# Mutating a helical minibinder against a Post-SET domain-containing protein

The target is a Post-SET domain-containing protein from an Actinomycetes bacterium, possibly a single domain of it. The site follows a helical face from R7 to F30, with hydrophobic residues such as L11, V15, V19 and I23 lying among the charged R8, E18 and R22. Beside it are strand residues N38 to V40 and Q51, and a loop from D45 to A50.

Target sequence: MDAERERRIGLNESVLREVNERIEQAADSFGLGDQPLNLVCECGDPTCVAQITMTPSEYESLRAEPTHFAVAPGHEIADVEQVVERRKGYDVIRKHEGDPAGIARETDPRG

The binder has 65 residues, arranged as two helices joined by a loop.

Starting binder sequence: QSLEEAKKEFKKSFEDLIKEIRKAIKEYGDPELEEAWEKKEDFIKKFIDEHDEIFDEEIKKAEKR

Predicted complex (target, then binder):
């Protein structure tokens, strides 16, 4: 039961991370420099349609830790993750060790 | 060296990603999640279309420099 919910949350987050990866890769391929990117919120709510903004430099810092995701402010799911940084327009969360962090590492697009 | 080719690759890469997401959600096997994801997929497609327009504008600026 709790493990199923953790998997559902992890699946949602990993999918949205993949979407953001493609956006950042495209901006890099076009030579757009460090212009802010409009990205999707990476939270575990399958109905979320929030958008977040960060520079490619901020995005690269985010992806350096596969257990970190960026979410719209207040969108963290406190029983599986914690906020580790608050920025203008988005929060960085870190998945709790155990199954939540394990799923994030297993689905790391940079792997 | 074609920005137009890079744009095509972005669109193709994203279309391939959408297919992979559908497969993963279907294999997960939760009908309520599948239904929620169909709506999220529509949002993501619109979101990517907006980026396509933004990228077109930025490419045009780069070509004029």
């Amino acid at each position: 039961m709790d493990a199923e919910r953790e998997r559902r949350i992890g699946l949602n987050e990993s999918v949205l991370r993949e979407v953001n990866e493609r956006i950042e890769q495209a901006a890099d391929s076009f030579g757009l420099g460090d212009q802010p990117l409009n990205l999707v919120c990476e939270c575990g709510d399958p109905t979320c349609v929030a958008q977040i903004t960060m520079t490619p430099s901020e995005y690269e810092s985010l992806r350096a830790e596969p257990t970190h995701f960026a979410v719209a402010p207040g969108h963290e799911i406190a029983d599986v993750e914690q906020v580790v940084e608050r920025r203008k327009g988005y929060d960085v969360i870190r998945k709790h060790e155990g199954d939540p962090a394990g799923i994030a590492r297993e689905t790391d697009p940079r792997g | 060296q074609s920005l137009e080719e890079a744009k095509k690759e972005f669109k193709k890469s994203f279309e391939d990603l959408i297919k992979e997401i559908r497969k993963a959600i279907k294999e997960y096997g939760d009908p309520e999640l599948e239904e929620a994801w169909e709506k999220k997929e529509d949002f993501i497609k619109k979101f990517i279309d907006e980026h396509d327009e933004i990228f077109d504008e930025e490419i045009k600026k780069a070509e004029k420099r």

All structures and outcomes here are computed rather than measured, so each statement about binding is a prediction from a modeled interface. Every mutation is in the binder. Each variant is built on and compared with the current lead, initially the starting design.

## Contacts along the target helix

S13→D replaces a serine in binder helix 1 that hydrogen-bonds to target R22. Predicted binding is essentially unchanged, and the mutation is not kept. The aspartate only grazes R22, so the opposite charges do not yield a salt bridge in the model.

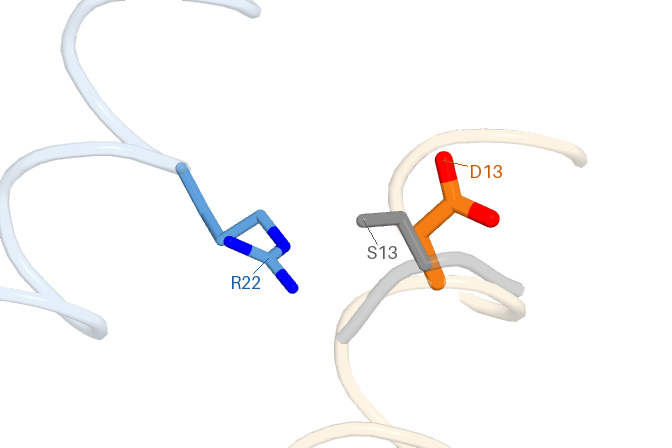
S13→D beside target R22, with the old side chain in gray, the new one in orange and the target in blue. Each close-up shows one of several predicted models, with close polar atoms joined by dashes; the text follows the consensus of the predictions, so the two can differ.

H51→M, in helix 2, removes a histidine that lies against target I23 and N38 and hydrogen-bonds to the N38 backbone. Predicted affinity is higher, and this variant becomes the current lead. Methionine retains the I23 contact and gives up the hydrogen bond. A flexible, nonpolar side chain probably suits this hydrophobic neighbor better than a polar ring does.

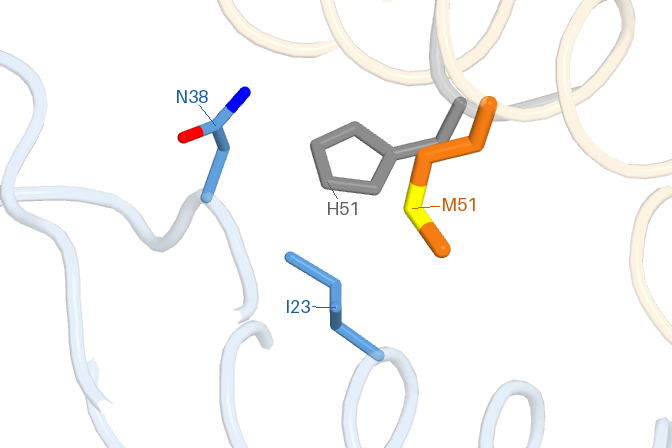
H51→M with target I23 and N38.

K7→Y + F10→P alters helix 1 where binder K7 meets target F30 and binder F10 meets target A26. The pair is predicted to be severely damaging and is discarded. The model can no longer place the binder reliably. Proline lacks a backbone amide hydrogen and probably disrupts the helix, although its effect is not separated from that of the tyrosine.

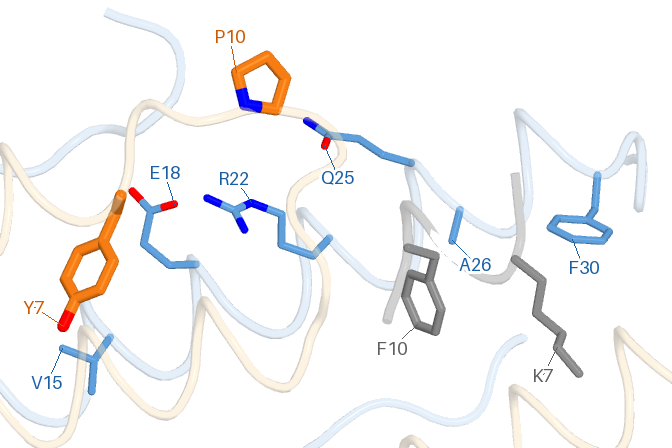
K7→Y + F10→P, laid onto the earlier design's pose, with target V15, E18, R22, Q25, A26 and F30.

## Helix 2 and the opposing helix 1 surface

D49→N neutralizes a helix 2 residue that makes no lasting contact with the target. The change is predicted to be tolerated, with no gain, and the current lead stays. Asparagine also remains clear of the target, which plausibly explains the indifference.

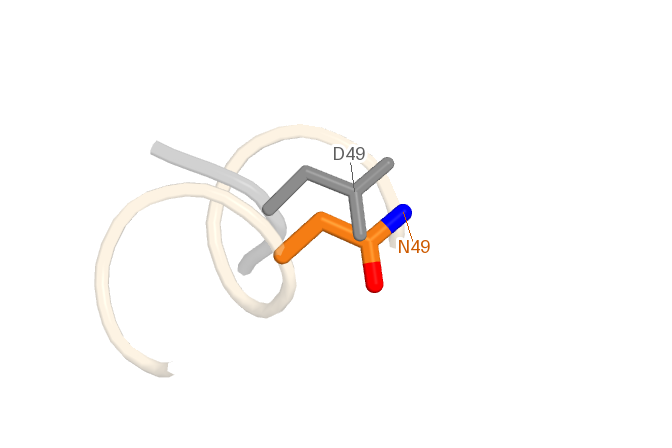
D49→N, with no target residue near enough to draw.

Y28→E + F43→D + F47→E + F55→L replaces four aromatic residues. Binder Y28 touches target R8 and L11 and hydrogen-bonds to the target E4 backbone. Binder F43 covers target V40, V49 and Q51; F47 covers target I23, N38, L39 and Q51; and F55 meets target A26 and F30. The calculation disfavors the combination, which is dropped.

Binder E28 gains a salt bridge to target R7, but D43 retains only target V49 and L55 only target F30. Binder E47 contacts target V40 and hydrogen-bonds to Q51, while losing I23, N38 and L39. Trading hydrophobic cover for charge over the strands may be the cost, though no single mutation is isolated.

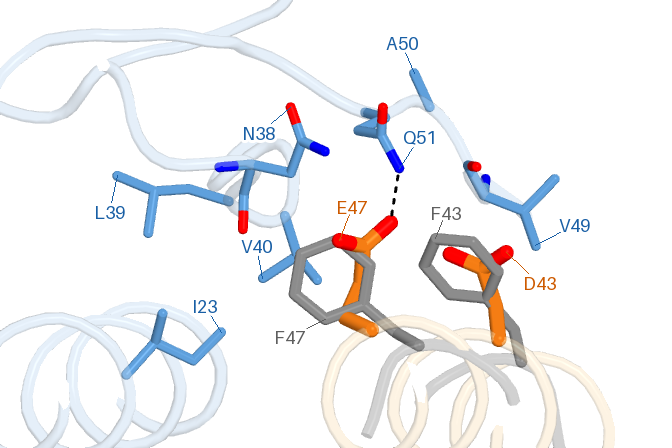
F47→E and F43→D with target I23, N38, L39, V40, V49, A50 and Q51.

L17→E puts an acid in place of a helix 1 leucine that nestles against target E18, V19 and R22. Predicted affinity is much lower, and leucine stays. Glutamate forms a salt bridge with R22, but it also comes close to the like-charged E18 and loses V19. Repulsion and lost hydrophobic contact apparently outweigh the new ion pair.

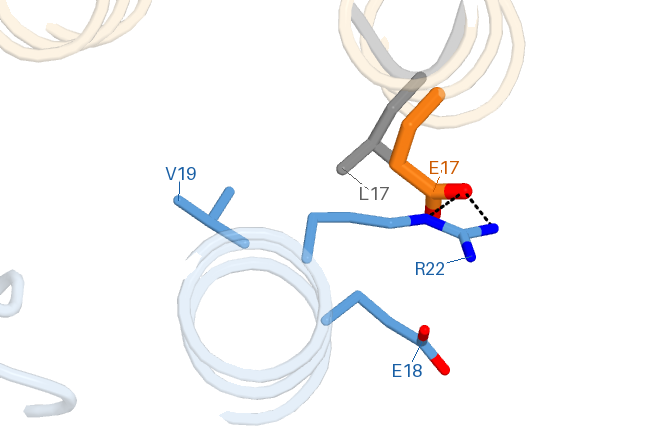
L17→E with target E18, V19 and R22.

I54→Q changes a helix 2 residue that just brushes target L32. Predicted binding is about the same, and the mutation is not adopted. Glutamine has no persistent target contact, suggesting that the original one contributes little.

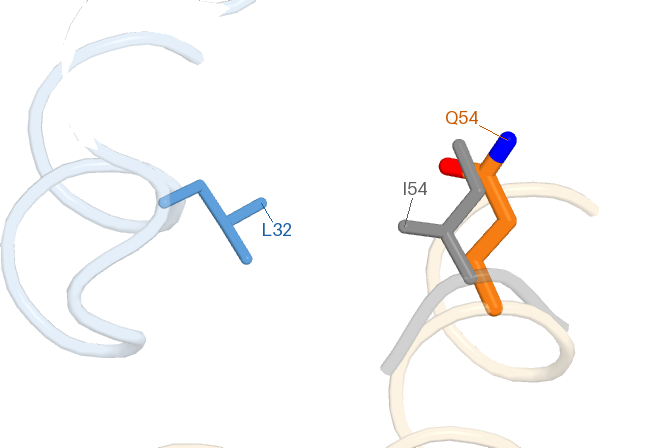
I54→Q near target L32.

F10→T + L17→R + I54→M + I59→Q spans both helices. Binder F10 rests on target A26 and L17 on target E18, V19 and R22, while I54 and I59 lightly touch target L32 and F30, respectively. This variant is expected to be a far weaker binder and is set aside. No dependable binding geometry emerges. Losing the hydrophobic side chains at binder positions 10 and 17 is a plausible cause, but the effects cannot be separated.

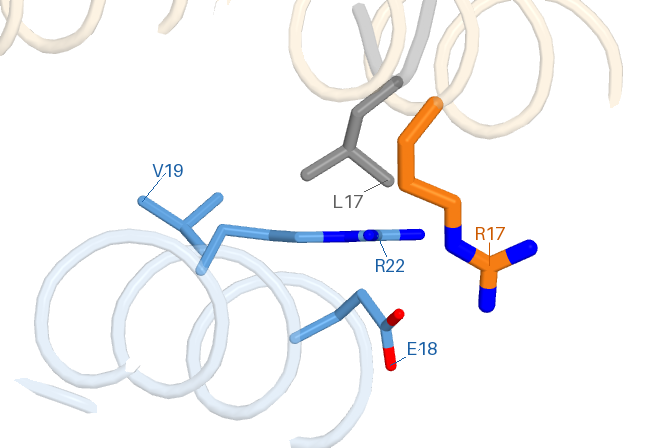
L17→R with target E18, V19 and R22.

M51→L exchanges the methionine against target I23 for a branched side chain. The calculation treats the two about equally, so methionine remains. Leucine also contacts I23, consistent with a preference for nonpolar character here rather than for one particular shape.

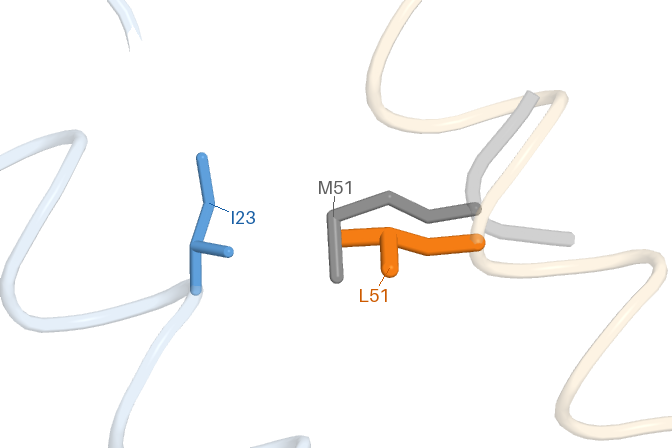
M51→L with target I23.

## Around target F30 and along helix 2

A6→K lengthens a small helix 1 residue that touches target F30. The mutation is predicted to be advantageous and enters the current lead. Lysine lies along target S29 and F30 and hydrogen-bonds to the S29 backbone. Its hydrocarbon stem probably adds packing while its amine reaches a carbonyl at the end of the target helix.

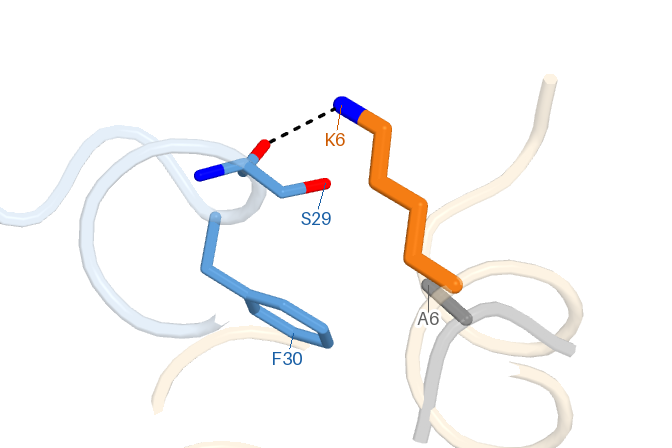
A6→K with target S29 and F30.

D52→A truncates a helix 2 aspartate that has no stable target contact. Predicted binding is reduced, and aspartate is retained. Alanine does not engage the target either, so direct contacts do not explain the result. The effect may be indirect, since neighboring binder M51 loses target I23 and A27, and binder F43 loses target A50.

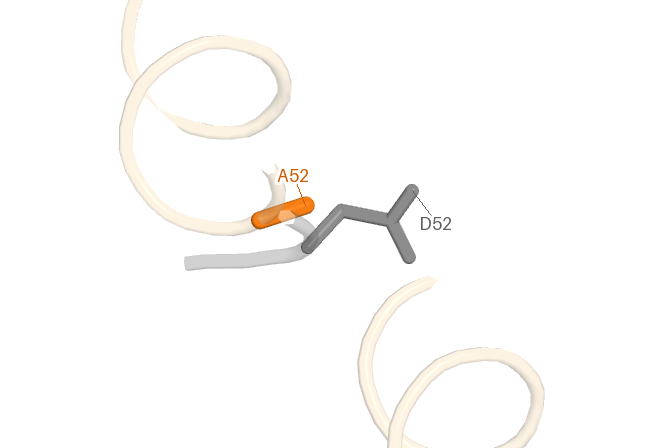
D52→A, with no target residue near enough to draw.

E58→D shortens an acid near the end of helix 2 that leans on target F30 and L32. Predicted affinity is lower, leaving the current lead in place. Aspartate touches target L32 and Q35 but no longer F30. Binder M51 again loses target I23 and A27, although other binder residues pick up those contacts. Glutamate's greater reach and helix propensity may both matter.

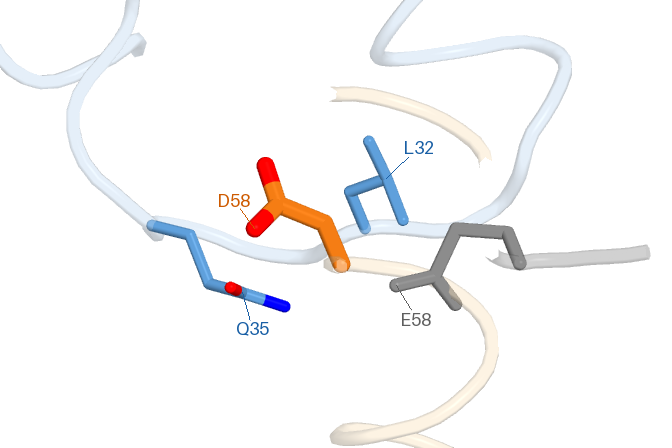
E58→D with target L32 and Q35, the old binder laid onto the new pose.

## The target's arginine patch and loop

L17→Y + Y28→W + K40→Y + E50→D changes widely spaced positions. Binder L17 contacts target E18, V19 and R22, while Y28 contacts target R7, R8 and L11 and bonds to the E4 backbone. Binder K40 lies against target L16 and C48 and hydrogen-bonds to the C48 backbone, and E50 skims target N38 and Q51. The set is strongly disfavored by the calculation and is not kept.

Binder Y17 loses target V19, and neither W28 nor D50 maintains a target contact. Binder Y40 touches target L16 and P46 and bonds to the D45 backbone instead of C48. The bulkier rings may fit poorly, but the loss cannot be assigned to one of them.

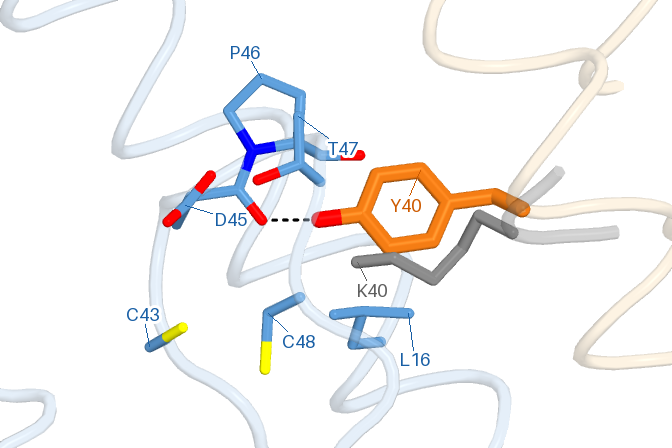
K40→Y with target L16, C43, D45, P46, T47 and C48.

Y28→E + L33→Y + F43→E + F55→L again replaces the binder tyrosine beside target E4, R7, R8 and L11. Binder L33 touches target P46, F43 covers target V40, V49 and A50, and F55 meets target A26 and F30. Predicted binding is improved, and all four mutations are carried forward.

Binder E28 forms salt bridges with target R7 and R8. Binder Y33 spreads across target R8, L11, N12 and P46 and hydrogen-bonds to N12. Binder E43 keeps only target V49, and L55 only target F30. The earlier, disfavored set also contained Y28→E and F55→L, so the difference may lie in adding Y33, retaining F47 or using the longer acid at position 43.

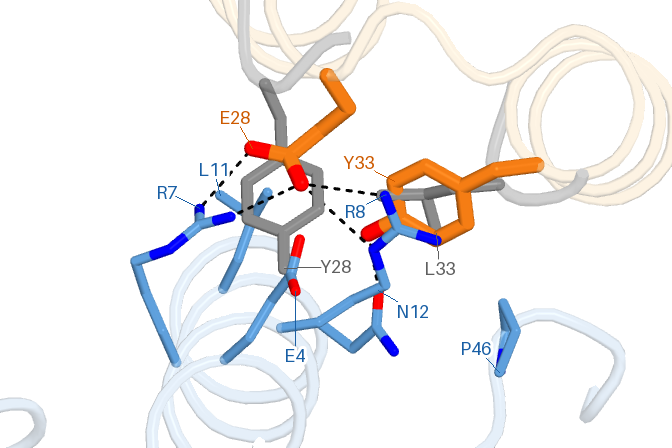
Y28→E and L33→Y with target E4, R7, R8, L11, N12 and P46.

A36→I + I48→R changes two helix 2 residues: an alanine that scarcely reaches target P46 and T47, and an isoleucine against target I23. The variant is expected to be a stronger binder and becomes the current lead. Binder I36 now sits firmly against target P46 and T47, whereas R48 has no consistent target contact. Better filling beside the loop is the likelier explanation, though neither mutation is tested alone.

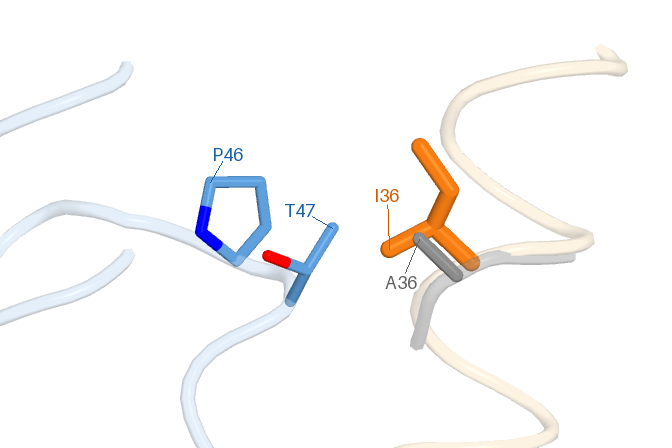
A36→I with target P46 and T47.

D30→N removes the charge from a binder loop residue that forms a salt bridge with target R8. Despite the similar shape, predicted binding is sharply reduced, and aspartate stays. The model finds no reliable placement for the variant. The ion pair probably anchors this end of the binder, though aspartate may also support the turn between the helices.

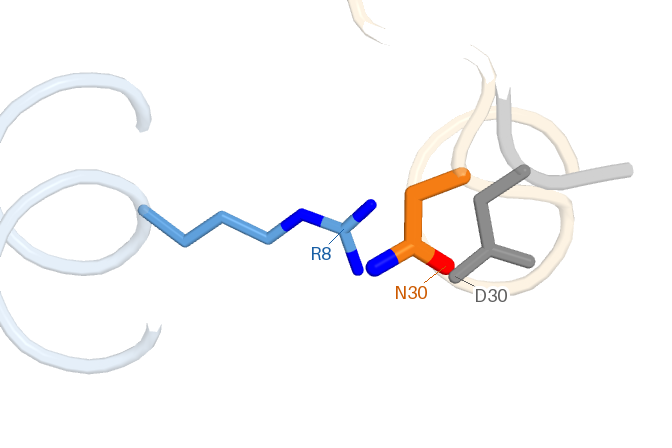
D30→N, laid onto the earlier design's pose, with target R8.

## The middle of the interface

L17→R, this time alone, replaces the leucine against target E18, V19 and R22. It is predicted to be highly damaging and is rejected. Arginine pairs with E18 but approaches the like-charged R22 and loses V19, mirroring glutamate. Either charge thus meets a repulsive neighbor. Glutamate, arginine and tyrosine all lose V19 in the modeled complexes, suggesting that leucine's hydrophobic fit is what counts.

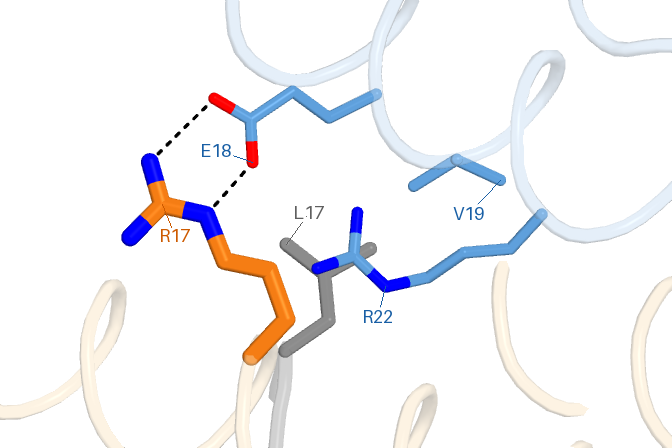
L17→R with target E18, V19 and R22.

A24→W enlarges a helix 1 residue in marginal contact with target L11. Predicted affinity hardly moves, and the current lead stands. Tryptophan reaches target L11 and V15, but binder E28 and Y33 both lose L11. The ring appears to replace existing contacts rather than add to them.

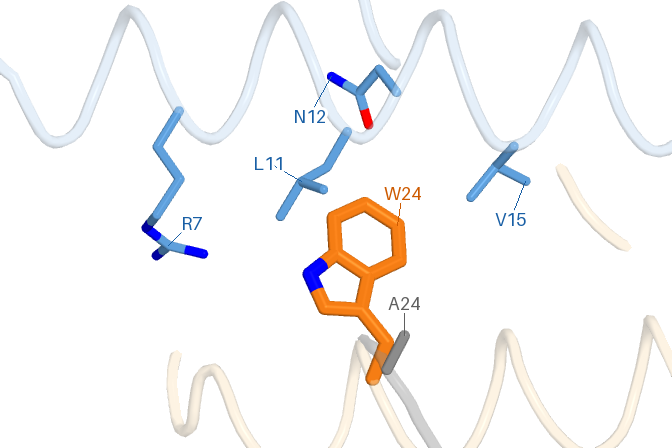
A24→W with target R7, L11, N12 and V15.

F47→L shrinks the helix 2 residue covering target N38, L39, V40 and Q51. It is predicted to be tolerated without benefit, so phenylalanine remains. Leucine preserves those contacts and also reaches target I23, suggesting that hydrophobic cover matters here more than aromaticity.

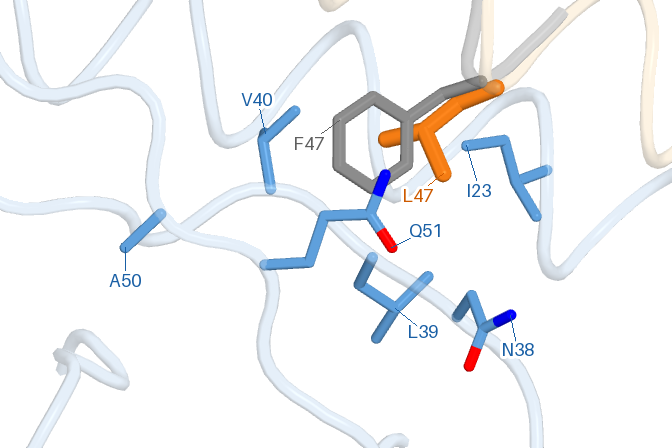
F47→L with target I23, N38, L39, V40, A50 and Q51.

## What the target wants from a binder

The best design carries A6→K + Y28→E + L33→Y + A36→I + F43→E + I48→R + H51→M + F55→L. Its predicted binding is far better than that of the starting design, and its interface is modeled with confidence.

Final binder sequence: QSLEEKKKEFKKSFEDLIKEIRKAIKEEGDPEYEEIWEKKEDEIKKFRDEMDEILDEEIKKAEKR

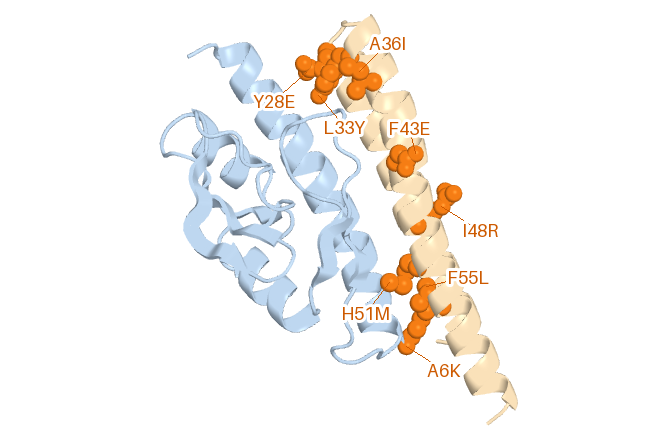
The final complex, with the target in pale blue, the binder in pale orange and side chains that differ from the start as orange spheres.

The predictions favor a hydrophobic core along the target helix. Binder L17 against target V19 has the clearest support, flanked by binder F10, F14, I21, W37 and I44, which are not tested individually. Binder position 47 accepts phenylalanine or leucine over the target strands, and position 51 accepts methionine or leucine.

At the edges, the predictions favor an acid at binder position 30 facing target R8, lysine at position 6 reaching the target S29 backbone, and glutamate at position 58 beside target F30. Binder E28 at the target arginines, Y33 at target N12 and I36 at the target loop belong to favored combinations, without individual proof. Binder K40 supplies hydrogen bonds to that loop's backbone.

The calculations argue against either charge at binder position 17, neutralizing D30, shortening E58 or replacing D52 with alanine. Proline within helix 1 and an acid at position 47 are also suspect, although each appears only alongside other mutations.